Nanobody variants against a Legionellaceae UPF0250 protein

The starting design is a 121-residue nanobody that sits with its CDR2 and CDR3 loops across a helix and neighbouring strands of the target, the UPF0250 protein NCTC13315_01625 from Legionellaceae. All structures and binding effects here are computed, not measured.

Target sequence: MTDKPLIEFPCDFPIKIIGTYSVTFNQDITAIILKHFPKTDASNISYKQSEHGNYAAITATVYPTCQQELDALYQELTQYPGMKMVL

Starting nanobody: QVQLVESGGALVQPGGSLRLSCAASGFTSSIKSFRWYRQAPGKEREWVAGILSRNGFTSYEDSVEGRFTISRDDARNTVYLQMNSLKPEDTAVYYCAAGDSLVLLLEANYWGQGTQVTVSS

In silico complex, binder last:
């Protein structure tokens, strides 16, 4: 395949977030997601913790209408203390 | 509008180290992320590491975490990939890429020509 299609908005966009575990991590990240994408189905946000408990992982699907909305979410997430990965 | 030129690919033994460079030129003010990808023979191109221009946030694919380090020299407009503890599985053409988005999964807007890294005993 020599060409890839561009992502077209609006679309369902899955996000994976991994950071250092804290007692507030899940709550804080969920609040950031819903601040930027308030229509997100909170029942479809999943929460996992690493085998040894050092990291937390959150997956969610958001519905951006443009790249700028995604960039705004990612900007806030990557500034969160202890953030390790936002995919 | 933006040109990326990789260098530093070589043949190295397992356990060795290598540093790749990516010189960026042109109108780079719109660039929000730099990334490294790799493509092994017969495989699809895969993301390896990324760095955000504004805050320096770095992310790594699981198989290279702890071994590879992406960094940026703003004064030289150059991005580096320091690769340590190299394994035969790291053999690939490595591509530098740049994007106008903070979201590393969105397709990059600019690509280099690639540099070959071969890890073989």
């Amino acid at each position: 395949m020599t060409d890839k299609p561009l992502i077209e908005f609006p679309c369902d966009f899955p996000i994976k977030i991994i950071g250092t575990y804290s007692v507030t991590f899940n709550q804080d990240i969920t609040a950031i997601i819903l601040k930027h994408f308030p229509k997100t189905d909170a029942s479809n946000i999943s929460y996992k913790q690493s085998e040894h408990g050092n990291y937390a992982a959150i997956t969610a699907t958001v519905y951006p209408t443009c790249q700028q909305e995604l960039d705004a979410l990612y900007q806030e997430l990557t500034q969160y203390p202890g953030m390790k990965m936002v995919l | 509008q933006v040109q990326l030129v990789e260098s530093g690919g070589a043949l190295v033994q397992p356990g060795g180290s290598l540093r790749l460079s990516c010189a960026a030129s042109g109108f780079t003010s719109s660039i929000k992320s730099f990334r490294w990808y790799r493509q092994a023979p017969g495989k699809e191109r895969e993301w390896v590491a990324g760095i955000l221009s504004r805050n320096g946030f770095t992310s790594y694919e699981d198989s290279v975490e702890g071994r590879f380090t992406i960094s940026r020299d703003d004064a030289r407009n150059t991005v580096y990939l320091q690769m340590n503890s190299l394994k035969p599985e790291d053999t690939a053409v490595y591509y530098c890429a740049a994007g106008d988005s903070l979201v590393l999964l969105l397709e990059a807007n600019y690509w280099g020509q690639g540099t070959q890294v071969t890890v073989s005993s």

Numbering runs sequentially along each chain, without an antibody scheme. In the binder's CDR3, V103 rests against target F13, L70 and Y74, while D100 hydrogen-bonds to target Q67 and S101 to target D71. Binder K32, in CDR1, forms a salt bridge with that same D71, and CDR2 gathers around target T78.

What happens with V103→F, in the middle of CDR3? The mutant is expected to be a weaker binder, so the start remains the baseline, the best design so far. Valine fits against target F13, L70 and Y74, but the phenylalanine version cannot be placed reliably. The ring may be too bulky for this hydrophobic site.

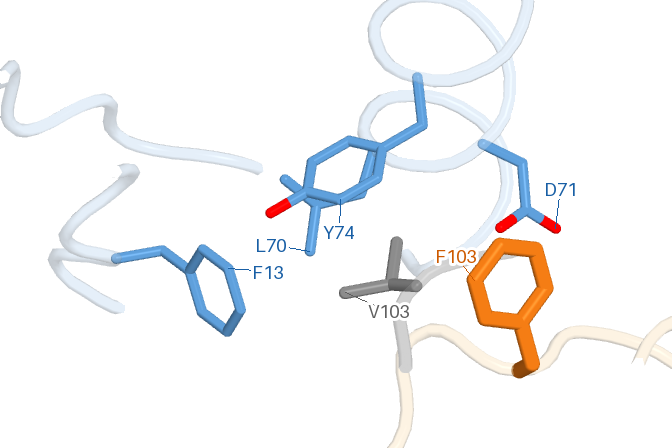
V103→F is laid onto the earlier pose, with the old side chain gray, the new one orange, and target F13, L70, D71 and Y74 blue. Here and below, any dashes link polar atoms that lie close in one sampled model; some don't hold up in repeat predictions, and the text doesn't count them.

How does T58→S in CDR2 fare? Predicted binding is about the same, and the baseline stays. Both residues only graze target K84, so the methyl group of threonine probably contributes little.

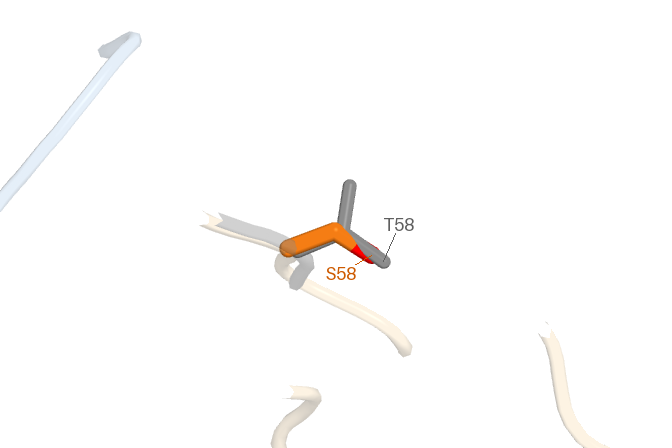
T58→S is shown with no target residue near enough to draw.

What about F57→L/L104→Y, which alters both CDR2 and CDR3? This mutant is expected to be a much stronger binder and becomes the baseline. L57 still meets target T78 and K84 but gives up M83 and M85. Y104 reaches target L87, whereas the leucine had no steady partner.

Elsewhere, binder S59 gains contact with target M85, binder D62 forms a salt bridge with target K16, and the hydrogen bond from binder N55 moves to the backbone of target T78. Binder D100 loses its backbone hydrogen bond to target Q67, and binder L105 leaves target L87. The tyrosine ring may cover L87 well, but this comparison cannot credit either replacement alone.

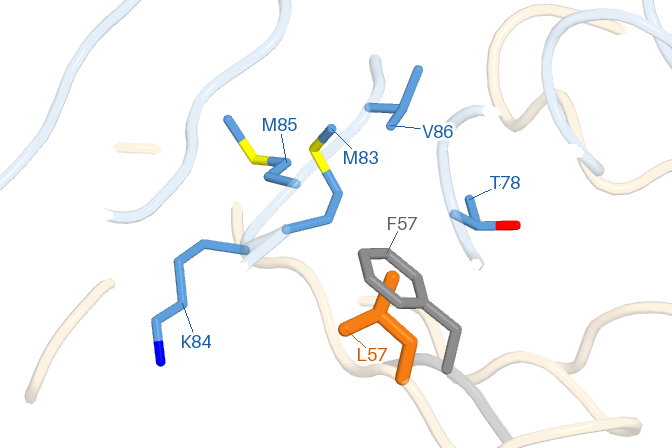
F57→L is shown beside target T78, M83, K84, M85 and V86.

Where does L52→N/L105→Y lead? A much weaker binder is expected, and neither replacement is kept. In the baseline, L52 of CDR2 lies against target T78, and L105 of CDR3 against target F13. The mutant has no dependable pose. A polar amide at the first position or a larger ring at the second could be responsible.

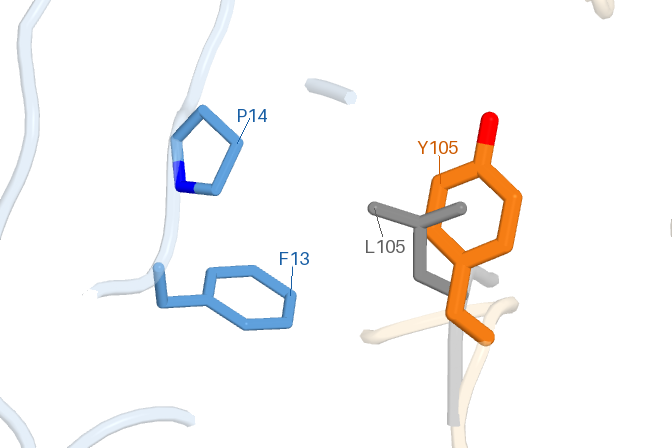
L105→Y is shown near target F13 and P14.

And V103→W in CDR3? It is expected to be a far weaker binder, so valine stays. No reliable arrangement replaces the valine's fit with target F13, L70 and Y74. Together with the phenylalanine result, this suggests that the site has little spare room.

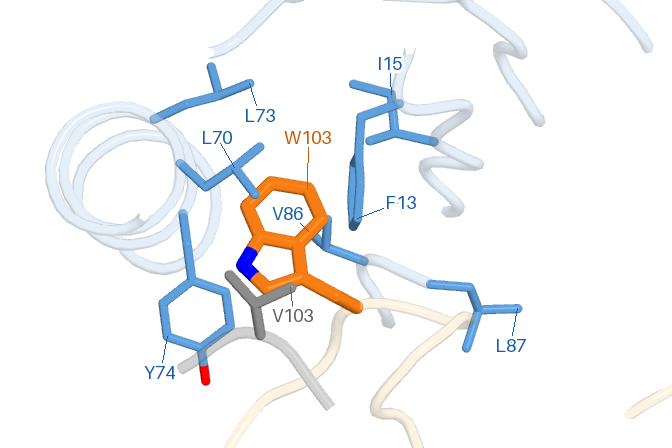
V103→W is shown among target F13, I15, L70, L73, Y74, V86 and L87.

What does D100→S do in the same loop? The prediction is for weaker binding, and the baseline holds. Aspartate hydrogen-bonds to target Q67, while serine only brushes Q67 and D71. Serine is polar too, but is probably too short to make the same bond.

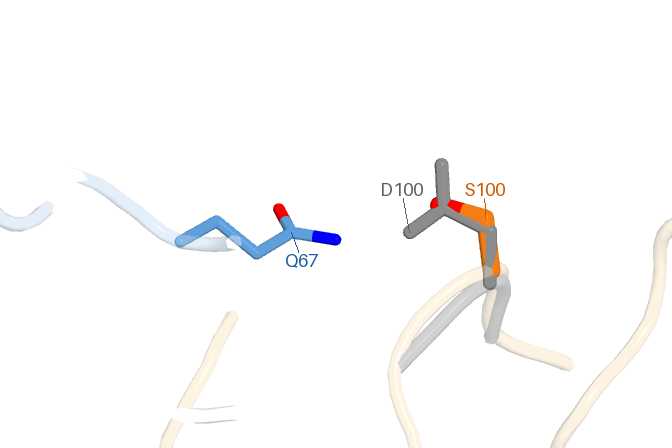
D100→S is shown beside target Q67.

How does V103→A compare with the baseline? It is expected to be a much weaker binder and is set aside. Alanine still touches target Y74 but loses F13 and L70, and a regained backbone hydrogen bond between binder D100 and target Q67 does not compensate. Alanine seems to underfill a space that the aromatic rings overfill.

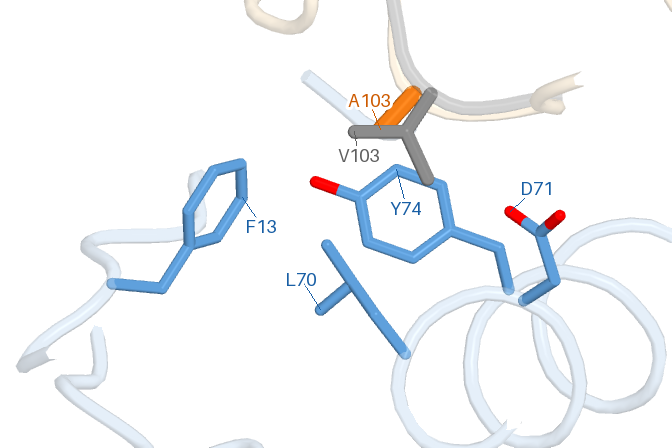
V103→A is shown with target F13, L70, D71 and Y74.

What follows from S101→G/Y104→L, both in CDR3? Predicted binding falls sharply, leaving the baseline unchanged. S101 lies against target Q67 and hydrogen-bonds to D71, and Y104 covers target L87, but the mutant finds no convincing placement. Glycine removes a hydroxyl and may loosen the loop, while leucine removes the ring. Either could matter.

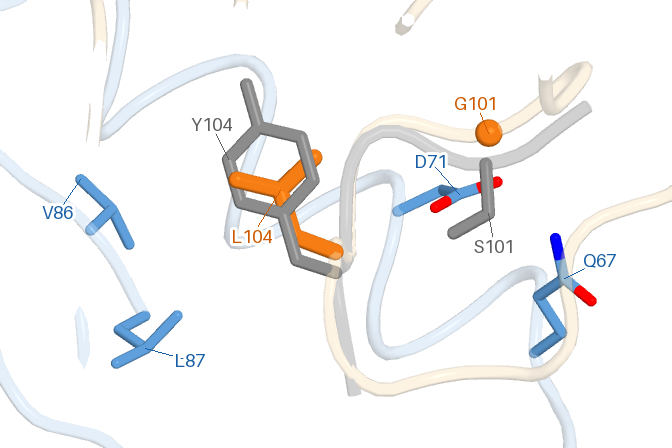
S101→G/Y104→L is shown with target Q67, D71, V86 and L87.

Further along CDR3, what is the effect of L105→I/L106→E? This mutant is expected to be a much weaker binder and is dropped. L105 normally meets target F13, and L106 meets target I7 and Q67. With the replacements, the pose is uncertain. A charge beside nonpolar I7 is a plausible cause, though the different branching of isoleucine may also count.

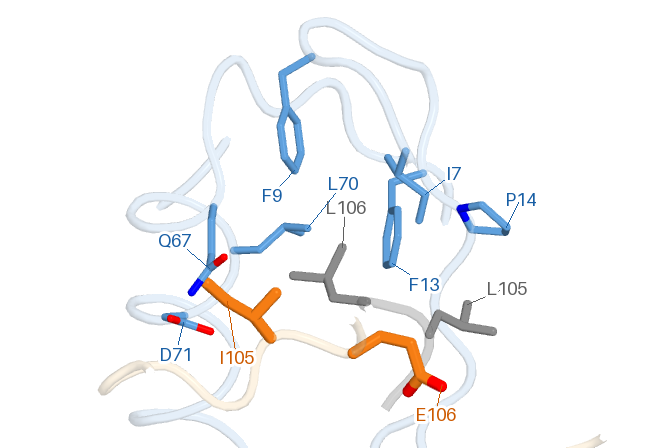
L105→I/L106→E is laid onto the earlier pose near target I7, F9, F13 and Q67.

Back in CDR2, what comes of R54→F? A stronger binder is expected, and this mutant becomes the baseline. Arginine's hydrogen bond to target Q75 gives way to a ring resting on target Q79. Binder L106 also picks up target F9, while the salt bridge from binder D62 to target K16 disappears. Glutamine offers methylene groups and a flat amide, so a broad ring may suit this end of the helix.

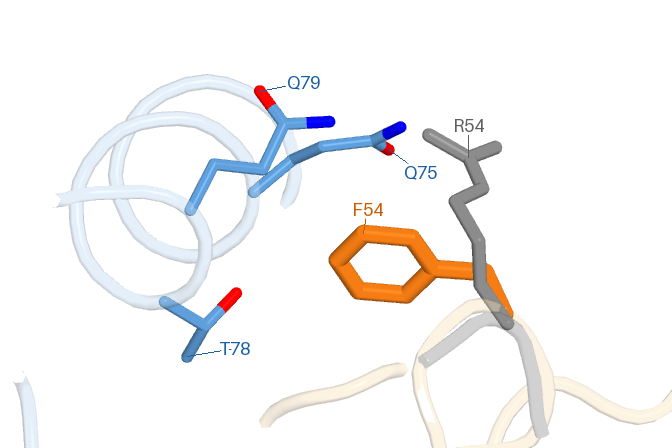
R54→F is shown beside target Q75, T78 and Q79.

What does D100→S/V103→A do on this new baseline? The pair is expected to give a weaker binder and is not carried forward. S100 keeps the backbone hydrogen bond to target Q67 but loses the side-chain one, and A103 holds target Y74 without F13 or L70. Target D71 gains a salt bridge with binder K32 and loses its packing against binder L102. The contacts do not explain why the drop is smaller than for V103→A alone on the previous baseline.

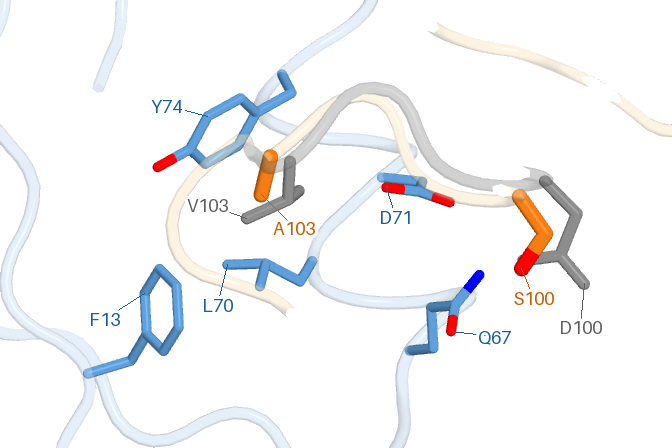
D100→S/V103→A is shown with target F13, Q67, L70, D71 and Y74.

How about F54→S in CDR2? The mutant is expected to be a far weaker binder, so phenylalanine remains. Serine loses target Q79 and finds no lasting partner. The pose shifts as well, and packing is lost between binder L102, L105 and L106 and target D71, F13 and F9, respectively. A large side chain at 54 may help seat the whole nanobody.

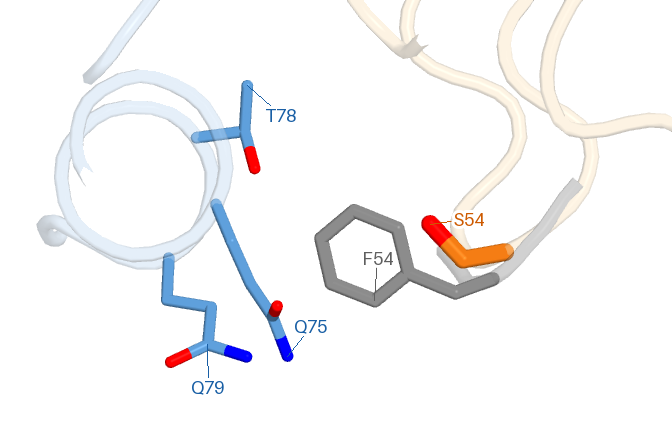
F54→S is shown near target Q75, T78 and Q79.

What if CDR2 takes two amides, F54→N/L57→Q? Much weaker binding is predicted, and the baseline stands. N54 gives up target Q79 and only skims Q75 and T78. Q57 keeps target T78, adds K84 and hydrogen-bonds to the backbone of M83. Binder Y104 gains contact with target L87, while binder L102 stops packing against target D71. The added contacts may not repay the loss of nonpolar surface, though the replacements cannot be judged separately.

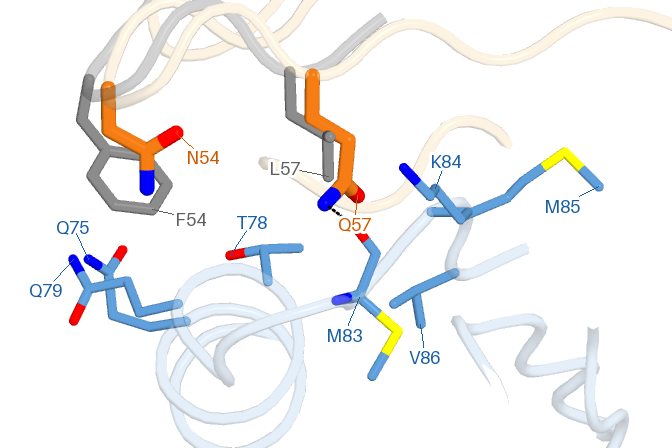
F54→N/L57→Q is shown with target Q75, T78, Q79, M83 and K84.

What does S59→M bring to CDR2? It is expected to make a much weaker binder, and serine is retained. Both side chains lie against target M85, so the contacts leave this result unexplained. Crowding by the longer methionine is one possibility.

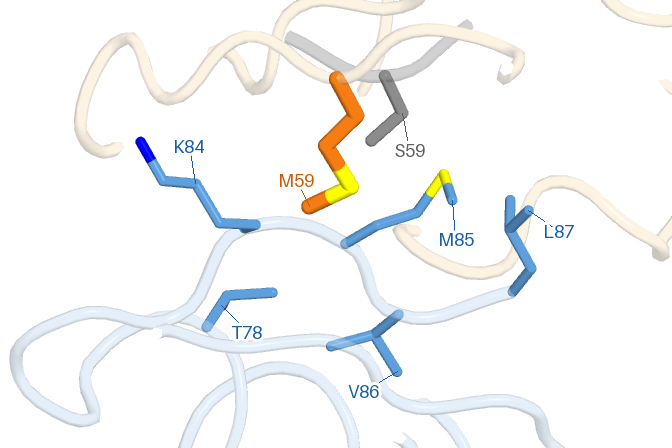
S59→M is shown beside target T78, K84, M85, V86 and L87.

How does the design respond to S101→K in CDR3? Predicted binding drops steeply, and the baseline is kept. Serine sits against target Q67 and hydrogen-bonds to D71. Lysine could in principle pair with that aspartate, yet no trustworthy pose emerges. The position probably calls for a short hydrogen-bonding group, which glycine also lacked.

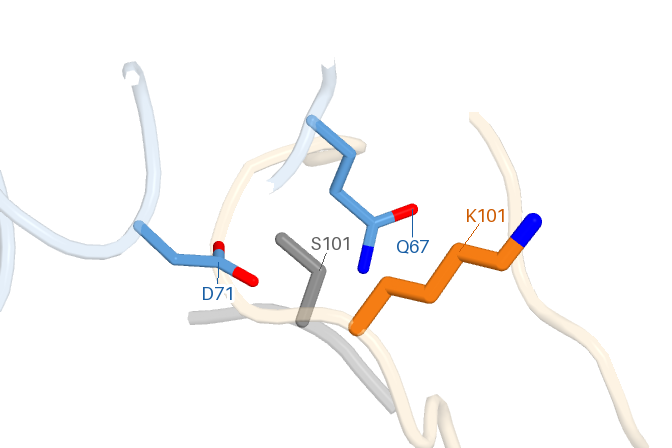
S101→K is laid onto the earlier pose beside target Q67 and D71.

What about opposite charges in CDR3, with L105→E/L106→K? A far weaker binder is expected, so both leucines stay. L105 covers target F13, and L106 meets target I7, F9 and Q67, whereas the charged version cannot be positioned with confidence. This largely nonpolar patch probably offers little in return for stripping water from charged groups.

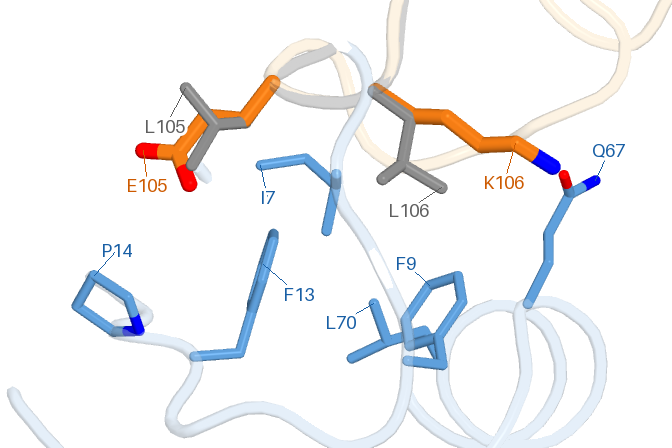
L105→E/L106→K is laid onto the earlier pose near target I7, F9, F13 and Q67.

Where does F54→D leave the design? It is expected to be a much weaker binder, and the replacement is discarded. The ring that rested on target Q79 is gone, and the binding pose is unresolved. As with serine and asparagine, a short polar side chain seems a poor substitute for a broad surface.

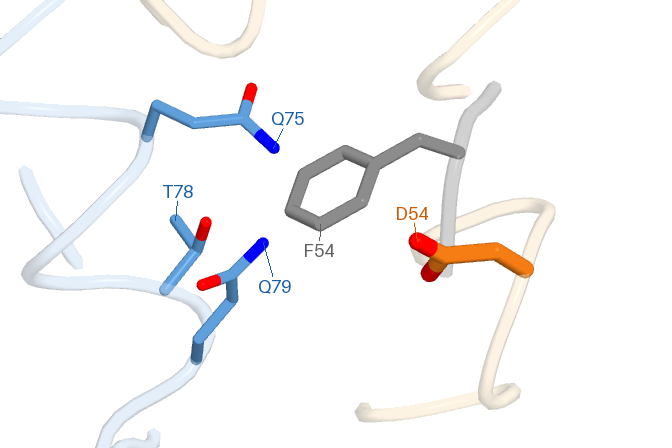
F54→D is shown with target Q75, T78 and Q79.

And what happens with L57→F in CDR2? This mutant is expected to be a stronger binder and becomes the baseline. Leucine here touches only target T78, while phenylalanine also spreads over M83, K84 and M85. Binder K32 gains its salt bridge with target D71, and binder Y104 its contact with target L87. The ring appears to span helix and strand better. That points to L104→Y as the source of the earlier gain from F57→L/L104→Y, although position 54 has changed in between.

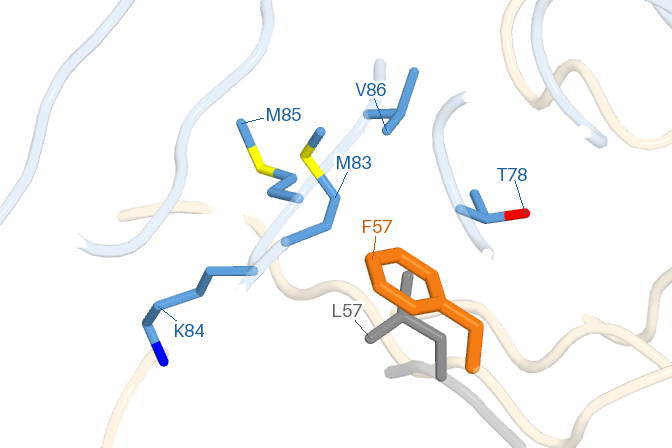
L57→F is shown beside target T78, M83, K84, M85 and V86.

This baseline is the best design overall. It differs from the start by R54→F/L104→Y and is expected to be a much stronger binder, with a confidently modelled interface.

Final nanobody: QVQLVESGGALVQPGGSLRLSCAASGFTSSIKSFRWYRQAPGKEREWVAGILSFNGFTSYEDSVEGRFTISRDDARNTVYLQMNSLKPEDTAVYYCAAGDSLVYLLEANYWGQGTQVTVSS

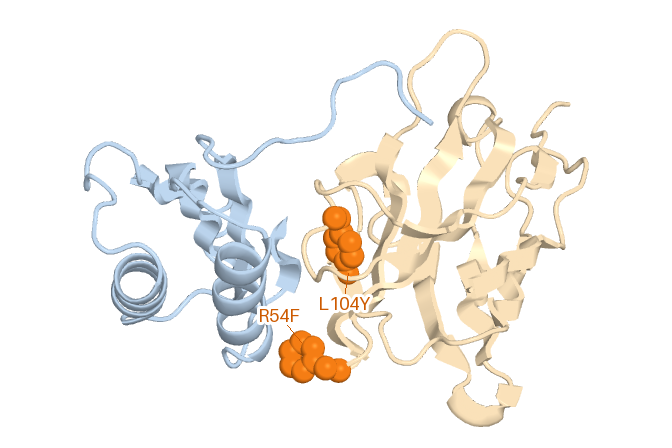
The whole final complex is shown with the target pale blue, the binder pale orange, and the side chains that differ from the start as orange spheres.

So what does this target want from a binder? In CDR3, the predictions favor a medium-sized hydrophobic side chain, valine, at 103 against target F13, L70 and Y74. They favor aspartate at 100 and serine at 101 for hydrogen bonds to target Q67 and D71, with binder K32 also pairing with D71. Tyrosine at 104 covers target L87, and leucines at 105 and 106 cover target F13, I7 and F9, although the evidence for these positions comes from paired replacements. In CDR2, the predictions favor phenylalanine at 54 against target Q75 and Q79, another at 57 across target T78 and M83 to M85, and a small serine at 59.

They argue against aromatic rings or alanine at 103, long side chains at 59 and 101, short polar residues at 54, and charges over the nonpolar patch facing 105 and 106. Across the interface, the predictions favor side chains that match the available space as well as its chemistry.